The target is a plasmid stabilization system protein from Salinisphaera sp.

Target sequence: MQAAKLKPYPWKRLWRTFAAGTVVQIEFLRAARAEAREQAAYYQEIEAGLDECFIDELDRILALLSAYPAIGQRIAEDVRRLDLTGFPHAVVYRLEQGRLLILAISHHRRRPGYWRGRLSN

Starting nanobody, numbered sequentially along the chain: DVQLVESGGGVVQPGGSLRLSCVASGYTFGLTYTGWYRQAPGKEREKVAHINFNSKPKYADSAKGRFTISRDESKNTVYLQMNSLRPEDTAAYYCRAIQAEKYRHYWGQGTLVTVSS

Structure prediction before any mutation:
């Protein structure tokens, strides 16, 4: 199957929950959004329903980060990561005043720190 | 390595009930997805239901309201409770499990369900 025949995974299906009563707003960098969409599409191609498992876990992690922004492991100044359970990914994010900026949905096999170029924005 | 064994199939009358079991053994850590599928003679295999590692179930339209998927983590077992069975539910039923972190997936050998009029 050619990659051009795969329908892009809609962003709205990836972003289903903000935790009620959150103290921070979550925003995605375009590159992080693309990573999430690509991984969801990949899991859907493997098995319909596995994409939903990925989305559910990502949503759980984002809700946790909304409530507890500093829960992730510090990996650089103002940058933290929190691993997904059951998937080989981490949410890499920056704590900012009034928001939590998602820098990457980082696959564990990616080069460590590959997202650092995204910090100059 | 994960092994999956289905059981609980049999012959029932229309309107009857069956409970299928899928027991996982071996290295079961990190099973992200467990699903039930069925294949009737001459037809393609189709998904019936799945459950993620957080025990959140999803159902095919043909199963909604009649079938319930559930998990007993202490027994490494996923169940499919099938109620209000119909002749068109007659099929071999298969369990599938996926370890997304390891890109591994597994199938059981199947258990036969016959709903006879």
């Amino acid at each position: 199957m050619q990659a051009a025949k795969l329908k892009p995974y809609p962003w709205k299906r990836l972003w289903r929950t903000f935790a009620a009563g959150t103290v921070v707003q979550i925003e995605f960098l375009r590159a992080a959004r693309a990573e999430a969409r690509e991984q969801a599409a990949y899991y859907q191609e493997i098995e319909a329903g596995l994409d939903e498992c990925f989305i559910d876990e990502l949503d759980r992690i984002l809700a946790l980060l909304s409530a507890y922004p500093a829960i992730g492991q510090r990996i650089a100044e103002d940058v933290r990561r929190l691993d997904l359970t059951g998937f080989p990914h981490a949410v890499v994010y920056r704590l900012e005043q009034g928001r939590l900026l998602i820098l990457a949905i980082s696959h564990h096999r990616r080069r460590p720190g590959y997202w650092r170029g995204r910090l100059s924005n | 390595d994960v092994q999956l064994v289905e059981s609980g199939g049999g012959v029932v009358q229309p309107g009857g009930s069956l409970r299928l079991s899928c027991v996982a053994s071996g290295y079961t850590f990190g099973l992200t997805y467990t699903g039930w599928y069925r294949q009737a003679p001459g037809k393609e295999r189709e998904k019936v239901a799945h459950i993620n590692f957080n025990s959140k179930p999803k159902y095919a339209d043909s199963a909604k309201g009649r079938f319930t998927i559930s998990r007993d983590e202490s027994k490494n077992t996923v169940y499919l409770q099938m109620n209000s069975l119909r002749p068109e539910d007659t099929a071999a039923y298969y369990c599938r499990a996926i370890q997304a972190e390891k890109y591994r997936h597994y199938w059981g050998q199947g258990t036969l369900v016959t709903v006879s009029s």

Every structure and binding outcome here is computed rather than measured, with outcomes resting on how the predicted interfaces score.

## Trial 1: CDR2 and CDR3

The binder's Asn52, in CDR2, touches target Cys53 and hydrogen-bonds to target Asp56. In CDR3, Ile98 meets target Glu47 and Leu50, and Glu101 meets target Phe87 and Pro88. What is the predicted outcome of Asn52Arg/Ile98His/Glu101Tyr?

A large reduction, with no reliable pose. Bulkier side chains may crowd the interface, but we cannot single one out.

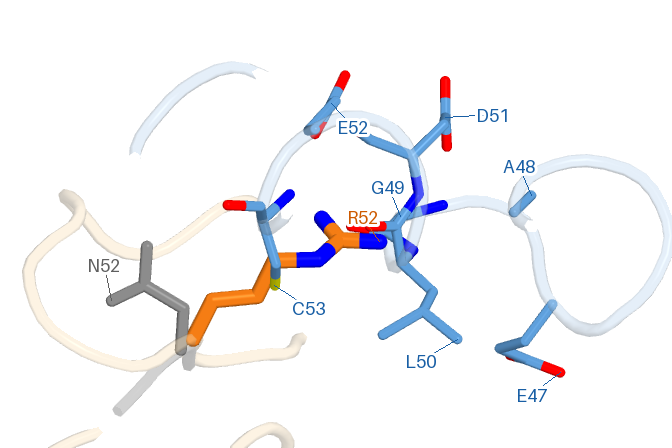
Asn52Arg near target Glu52 and Cys53, laid onto the parent's pose, with the old side chain gray, the new one orange and target residues blue. Here and below, any dashes link polar atoms that lie close in one sampled model; the description keeps to bonds found in a majority of the models.

## Trial 2: Two asparagines

Beside the binder's Asn52, with its bond to target Asp56, Asn54 only grazes target Glu57 and Arg60. How does Asn52Leu/Asn54Ser compare with the parent sequence?

It is predicted to underperform badly, again without a trustworthy pose. Leucine's side chain cannot hydrogen-bond, a possible cause, though position 54 changes too.

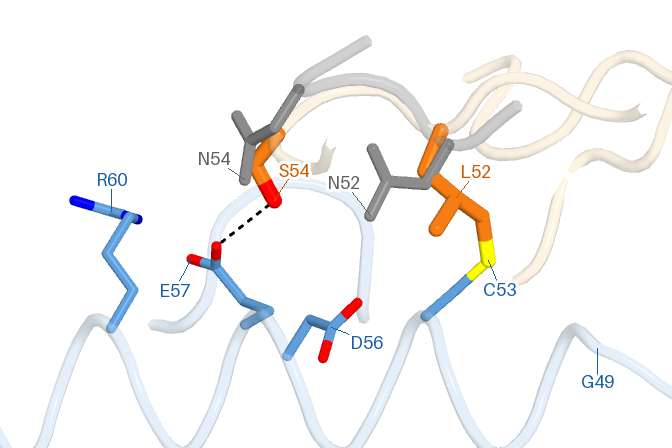
Asn52Leu/Asn54Ser near target Cys53, Asp56, Glu57 and Arg60.

## Trial 3: Position 53

The binder's Phe53 rests against target Glu57, Thr85 and Phe87. What is the predicted effect of Phe53Met?

Neutral. Methionine touches target Thr85 and Gly86, while binder Thr32 trades its hydrogen bond to the Gly86 backbone for simple contact. The ring seems dispensable, but the parent sequence stays.

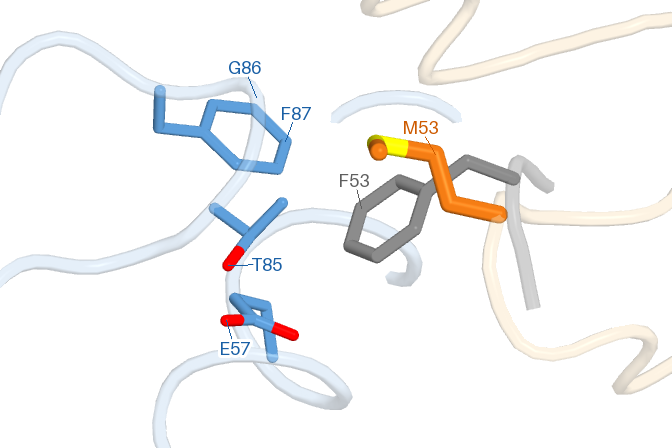
Phe53Met beside target Glu57, Thr85, Gly86 and Phe87.

## Trial 4: CDR1 and CDR3

The binder's Thr32, in CDR1, touches target Leu50 and Phe87 and bonds to the Gly86 backbone. Its Arg96 forms a salt bridge with target Glu47, and its Glu101 lies on Phe87 and Pro88. Is predicted binding lost with Thr32Val/Arg96Lys/Glu101Met?

No, it is gained, and all three swaps enter the parent sequence. Lys96 keeps the bridge, Val32 meets target Gly86 and Phe87, and Met101 covers both plus Pro88. Nonpolar side chains plausibly suit this greasy loop, especially in place of a charge, though the credit is shared.

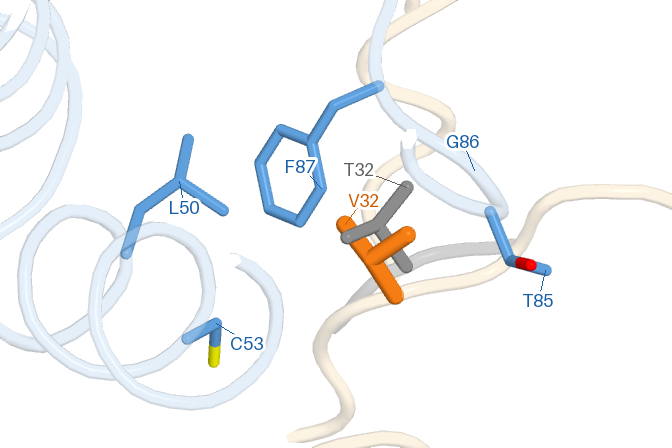
Thr32Val near target Leu50, Gly86 and Phe87.

## Trial 5: A swap in each loop

The binder's Gly30 brushes target Gly86, its Lys56 bridges to target Asp56, and its Tyr103 touches target Tyr42 and hydrogen-bonds to His107. Up, down or flat: where does predicted binding go after Gly30Pro/Lys56Asp/Tyr103Lys?

Flat, so nothing is kept. Pro30 settles against target Gly86, the new aspartate faces a like charge, and Lys103 hardly reaches Tyr42. Either the lost bonds matter little or proline offsets them.

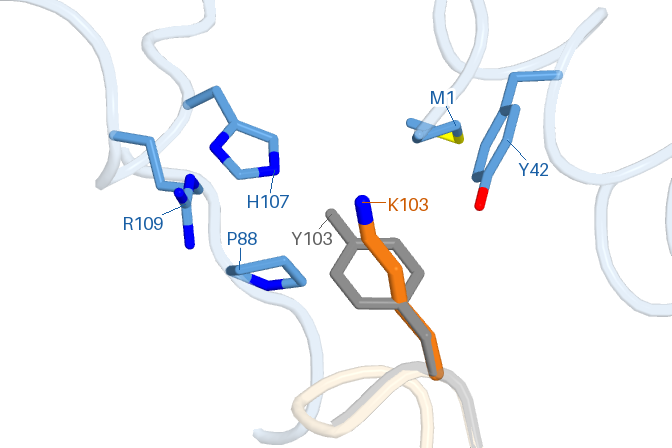
Tyr103Lys near target Tyr42, His107 and Arg109.

## Trial 6: Positions 32, 53, 56 and 103

The binder's Val32 and Phe53 both touch target Phe87, while its Lys56 and Tyr103 hold target Asp56 and His107. What outcome is expected from Val32Thr/Phe53Met/Lys56Thr/Tyr103Trp?

A reduction. Thr32 keeps valine's contacts and Met53 shifts to target Thr85 and Gly86. Thr56 loses the salt bridge, and Trp103 touches Tyr42 without bonding to His107. Similar losses were tolerated separately, so they may add up here, or threonine may suit the nonpolar loop less well than valine.

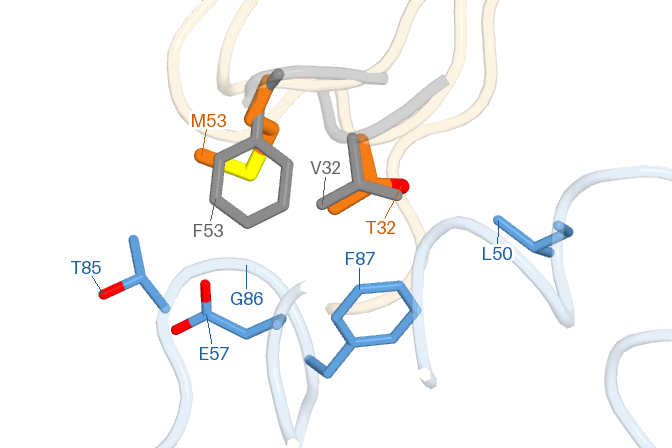
Val32Thr/Phe53Met near target Glu57, Thr85, Gly86 and Phe87.

## Trial 7: Position 101

The binder's Met101 lies across target Gly86, Phe87 and Pro88. How does Met101Phe fare against the parent sequence?

It is predicted to underperform. Phenylalanine finds no lasting contact, and binder Tyr103's new contacts with target Tyr43 and Ile46 do not compensate. Being hydrophobic is apparently not enough: a flexible chain may follow this surface where a rigid ring cannot.

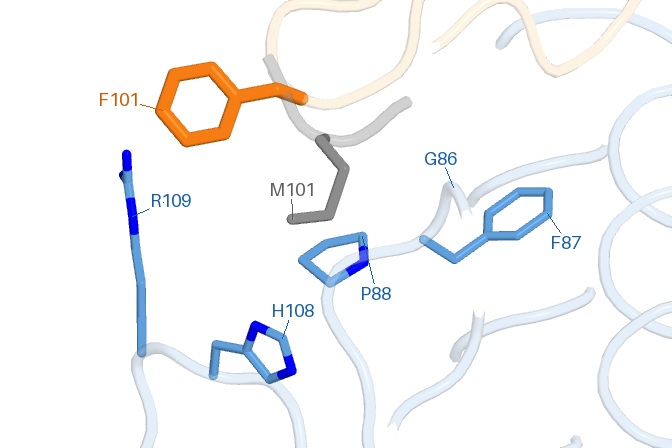
Met101Phe near target Gly86, Phe87 and Pro88.

## Trial 8: Position 100

The binder's Ala100, in CDR3, touches target Phe87. What is the predicted effect of Ala100Pro?

Positive, and strongly so. Proline joins the parent sequence. It still touches Phe87, and binder Tyr103 picks up target Arg109, but so small a change in contacts hardly explains the gain. Proline restricts the backbone and may hold CDR3 in a shape that fits.

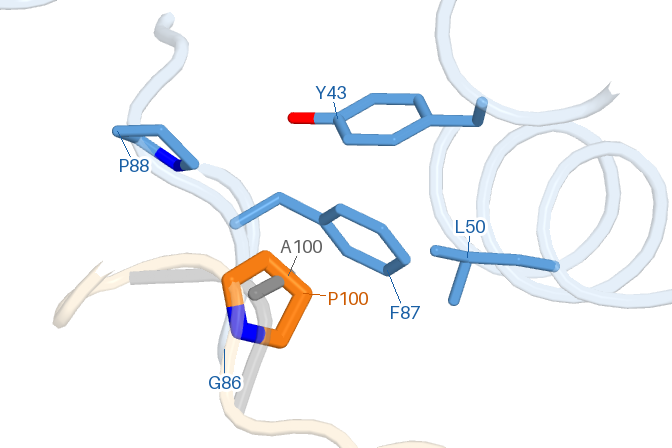
Ala100Pro near target Tyr43 and Phe87.

## Trial 9: Two aromatic residues

The binder's Phe53 now meets target Glu57 and Thr85, and its Tyr103 bonds to target His107 and leans on Arg109. Does predicted binding suffer with Phe53Met/Tyr103Asp?

No, it improves, and both swaps are kept. Met53 touches target Glu57, while Asp103 only skims Tyr42, so the contacts offer no explanation. Phe53Met alone was neutral, which hints at the aspartate, but that was in a different parent sequence.

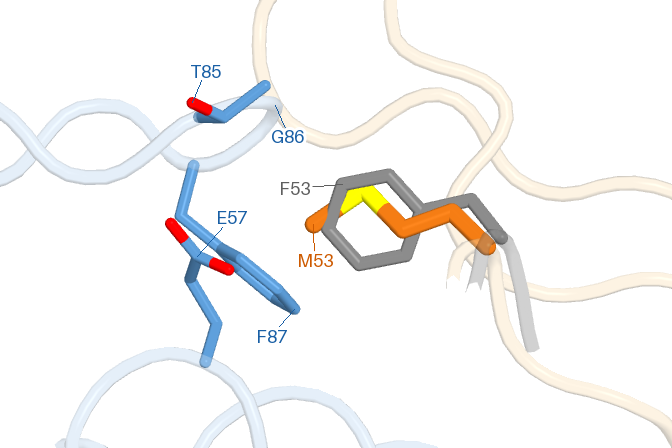
Phe53Met near target Glu57, Thr85 and Phe87.

## Trial 10: Positions 54, 98 and 100

The binder's Asn54 has no stable partner, its Ile98 touches target Glu47 and Leu50, and its Pro100 sits against target Tyr43 and Phe87. Is predicted binding up, down or flat after Asn54Arg/Ile98Leu/Pro100Tyr?

Far down. Yet Arg54 bridges to target Glu57 and bonds to Thr85, Leu98 keeps its partners, and Tyr100 reaches target Tyr42, Tyr43, Ile46 and Pro88. Why might these fall short? Arg54 also approaches the positive target Arg60, proline's restraint is gone, and binder Tyr33 loses its hydrogen bond to Glu47. Any of these could outweigh the added contacts.

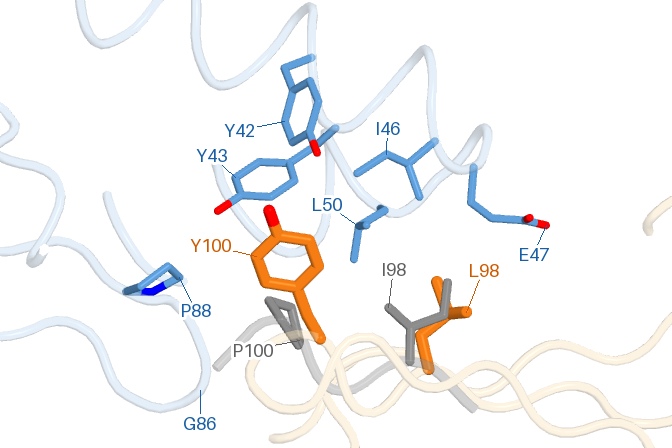
Pro100Tyr/Ile98Leu near target Tyr42, Tyr43, Ile46, Glu47 and Leu50.

## Trial 11: Positions 33, 58, 96 and 100

The binder's Tyr33, in CDR1, hydrogen-bonds to target Glu47 and covers Gly49, Leu50 and Cys53. Its Lys58 and Lys96 bridge to target Glu52 and Glu47 respectively, and its Pro100 meets Tyr43 and Phe87. What is the predicted outcome of Tyr33Asn/Lys58Arg/Lys96Asn/Pro100Trp?

A large reduction, with no dependable pose. Two partners of target Glu47 change just as a bulky ring replaces proline, so the cause may be shared.

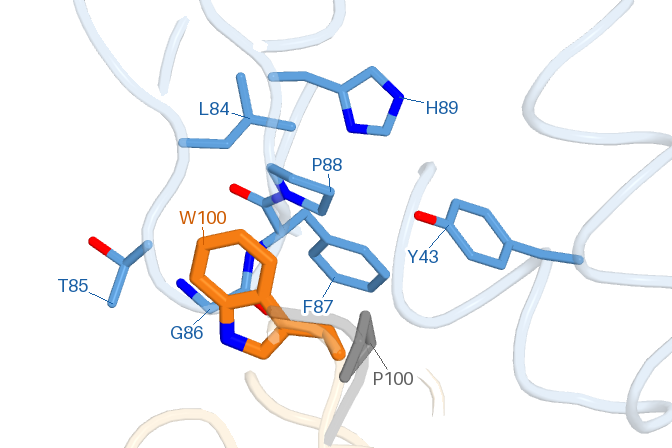
Pro100Trp near target Tyr43, Phe87 and Pro88, laid onto the parent's pose.

## Trial 12: Between two target rings

The binder's Pro100 touches target Tyr43 and Phe87. How does Pro100Asn compare with the parent sequence?

It is predicted to do worse. Asparagine keeps both contacts and even adds hydrogen bonds to Tyr43 and the target's Gly86 backbone. This single swap supports the idea that proline's rigidity or nonpolar ring is worth more than those bonds.

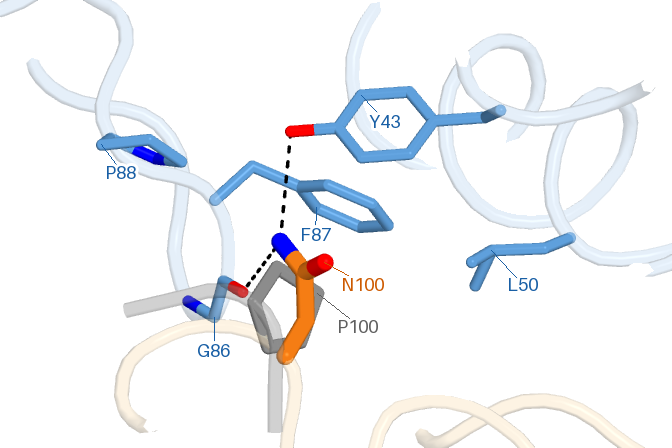
Pro100Asn near target Tyr43, Gly86 and Phe87.

## Trial 13: The margins

The binder's Phe29 in CDR1, and Ser55 and Pro57 in CDR2, have no lasting hold on the target, and its His105 in CDR3 just brushes target Ile46. What is the predicted effect of Phe29Leu/Ser55Gly/Pro57Ile/His105Leu?

Positive, and all four are carried forward. None of the new residues makes a stable contact, and binder Tyr33 even loses target Leu50. The contacts leave this unexplained, though the loops may adopt better shapes.

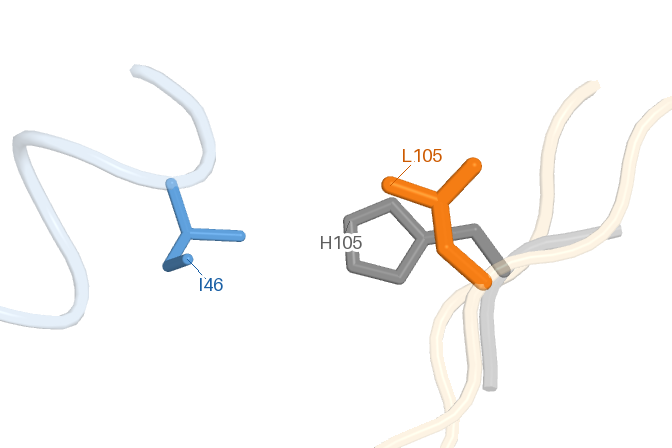
His105Leu with target Ile46.

## Trial 14: CDR1 and CDR2

The binder's Val32 touches target Gly86 and Phe87, and its Tyr33 holds target Glu47, Gly49 and Cys53. Its Met53 meets target Glu57 and Phe87, and its Lys58 bridges to Glu52. Is predicted binding lost with Val32Arg/Tyr33Ala/Met53Val/Lys58Ala?

Yes, it declines sharply, and no convincing pose emerges. Removing a ring and a salt bridge while putting charge beside a nonpolar loop gives several plausible causes.

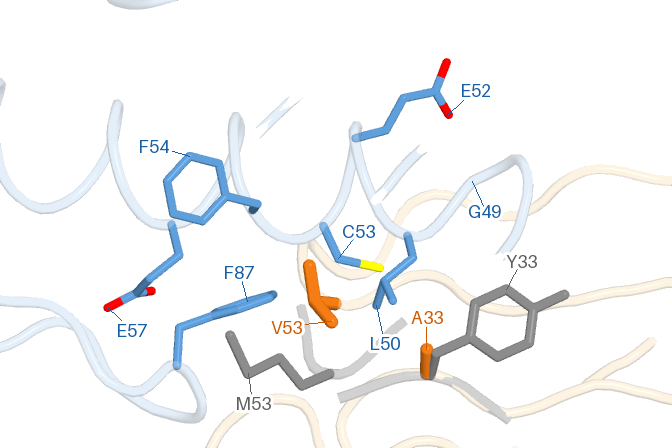
Met53Val/Tyr33Ala near target Gly49, Cys53, Glu57 and Phe87, laid onto the parent's pose.

## Trial 15: Positions 29, 33, 99 and 101

The binder's Leu29 and Gln99 have no regular partners. Its Tyr33 bonds to target Glu47, and its Met101 spans target Gly86, Phe87, Pro88 and His108. Up, down or flat: what is predicted for Leu29Ser/Tyr33Ala/Gln99Asp/Met101Ala?

Steeply down, with the pose uncertain. Trimming two well-connected side chains to alanine is the likeliest reason, although neither is tested alone.

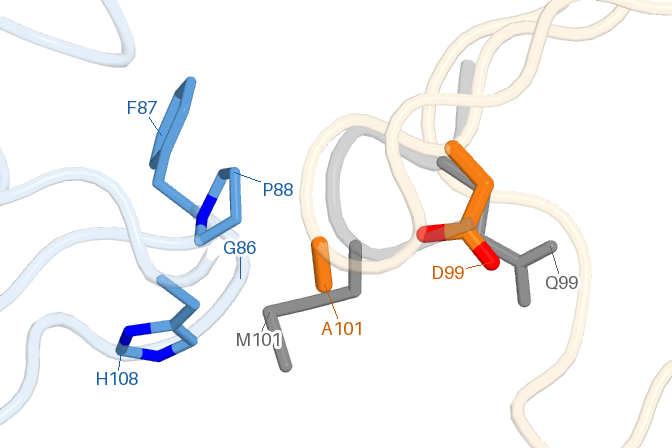
Met101Ala/Gln99Asp near target Gly86, Phe87, Pro88 and His108.

## Trial 16: Positions 52 and 101

The binder's Asn52 now touches only target Cys53, while its Met101 covers the target's Phe87 loop and His108. What is the expected outcome of Asn52Phe/Met101Arg?

A large reduction. Phe52 spreads over target Gly49, Leu50 and Cys53, and Arg101 bonds to the backbone of target Leu84 and Phe87 but loses His108. Meanwhile binder Tyr33 loses Cys53, and binder Lys47 loses its bond to the target's Ala48 backbone. The new ring may displace its neighbors, and arginine's charge may sit poorly on the nonpolar loop.

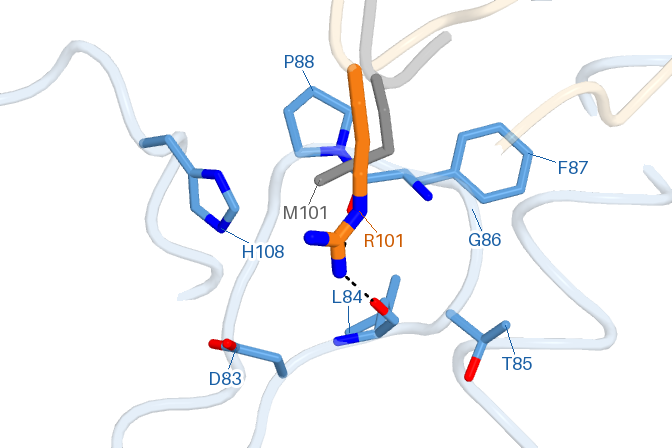
Met101Arg near target Leu84, Phe87, Pro88 and His108.

## Trial 17: Positions 33, 53, 96 and 101

The binder's Tyr33 and Lys96 both hold target Glu47, and its Met53 and Met101 both touch target Phe87. How does Tyr33Ala/Met53Arg/Lys96Arg/Met101Ala measure up to the parent sequence?

It is predicted to fall far short. Arg96 preserves the salt bridge and Arg53 bonds to the target's Thr85 backbone, but Ala33 scarcely reaches Glu47. Ala101 gains a backbone bond to target Gly86 while giving up Pro88 and His108. The new bonds probably cannot replace the lost surface.

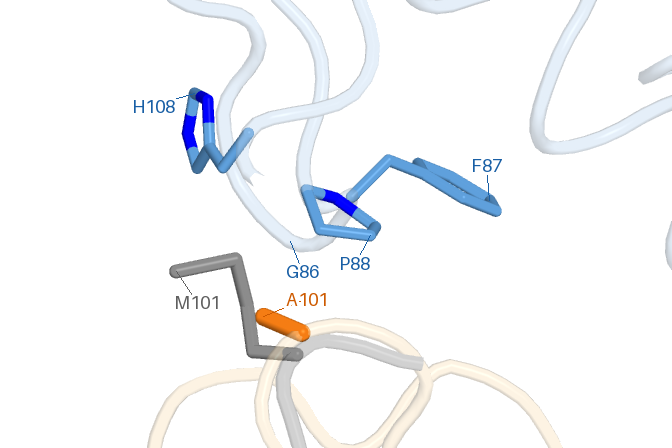
Met101Ala near target Gly86, Phe87, Pro88 and His108.

## What does this target want?

The best design comes from trial 13. It carries Phe29Leu/Thr32Val/Phe53Met/Ser55Gly/Pro57Ile/Arg96Lys/Ala100Pro/Glu101Met/Tyr103Asp/His105Leu, has a confidently modelled interface and is predicted to bind far better than the start.

Its sequence: DVQLVESGGGVVQPGGSLRLSCVASGYTLGLVYTGWYRQAPGKEREKVAHINMNGKIKYADSAKGRFTISRDESKNTVYLQMNSLRPEDTAAYYCKAIQPMKDRLYWGQGTLVTVSS

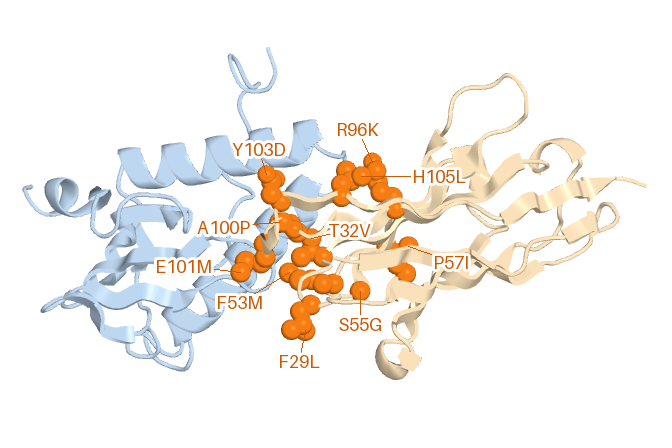
The whole final complex, with the target pale blue, the binder pale orange and side chains that differ from the start as orange spheres.

Around the target's Phe87 loop, the predictions favor modestly sized nonpolar side chains: valine at binder position 32, proline at 100, flexible methionine at 101, and methionine or phenylalanine at 53. The evidence is firmest for Pro100 and Met101, each tested by single swaps.

Along the target's acidic stretch, they favor hydrogen-bond donors and positive charge. Target Glu47 is held by the binder's Tyr33, Lys96 and framework residues Tyr37 and Lys47, with Ile98 lying against it and Leu50. Binder Lys58 and Lys56 pair with target Glu52 and Asp56, though the latter bridge seems less important. Binder Asn52 supplies a small polar side chain beside target Cys53.

The predictions argue against replacing Pro100 or putting phenylalanine at 101. Shrinking Tyr33 or putting larger or greasier residues at 52 also looks unfavorable, though these were only tried alongside other swaps. Extra contacts alone do not ensure better predicted binding here, and loop residues that scarcely meet the target can still matter.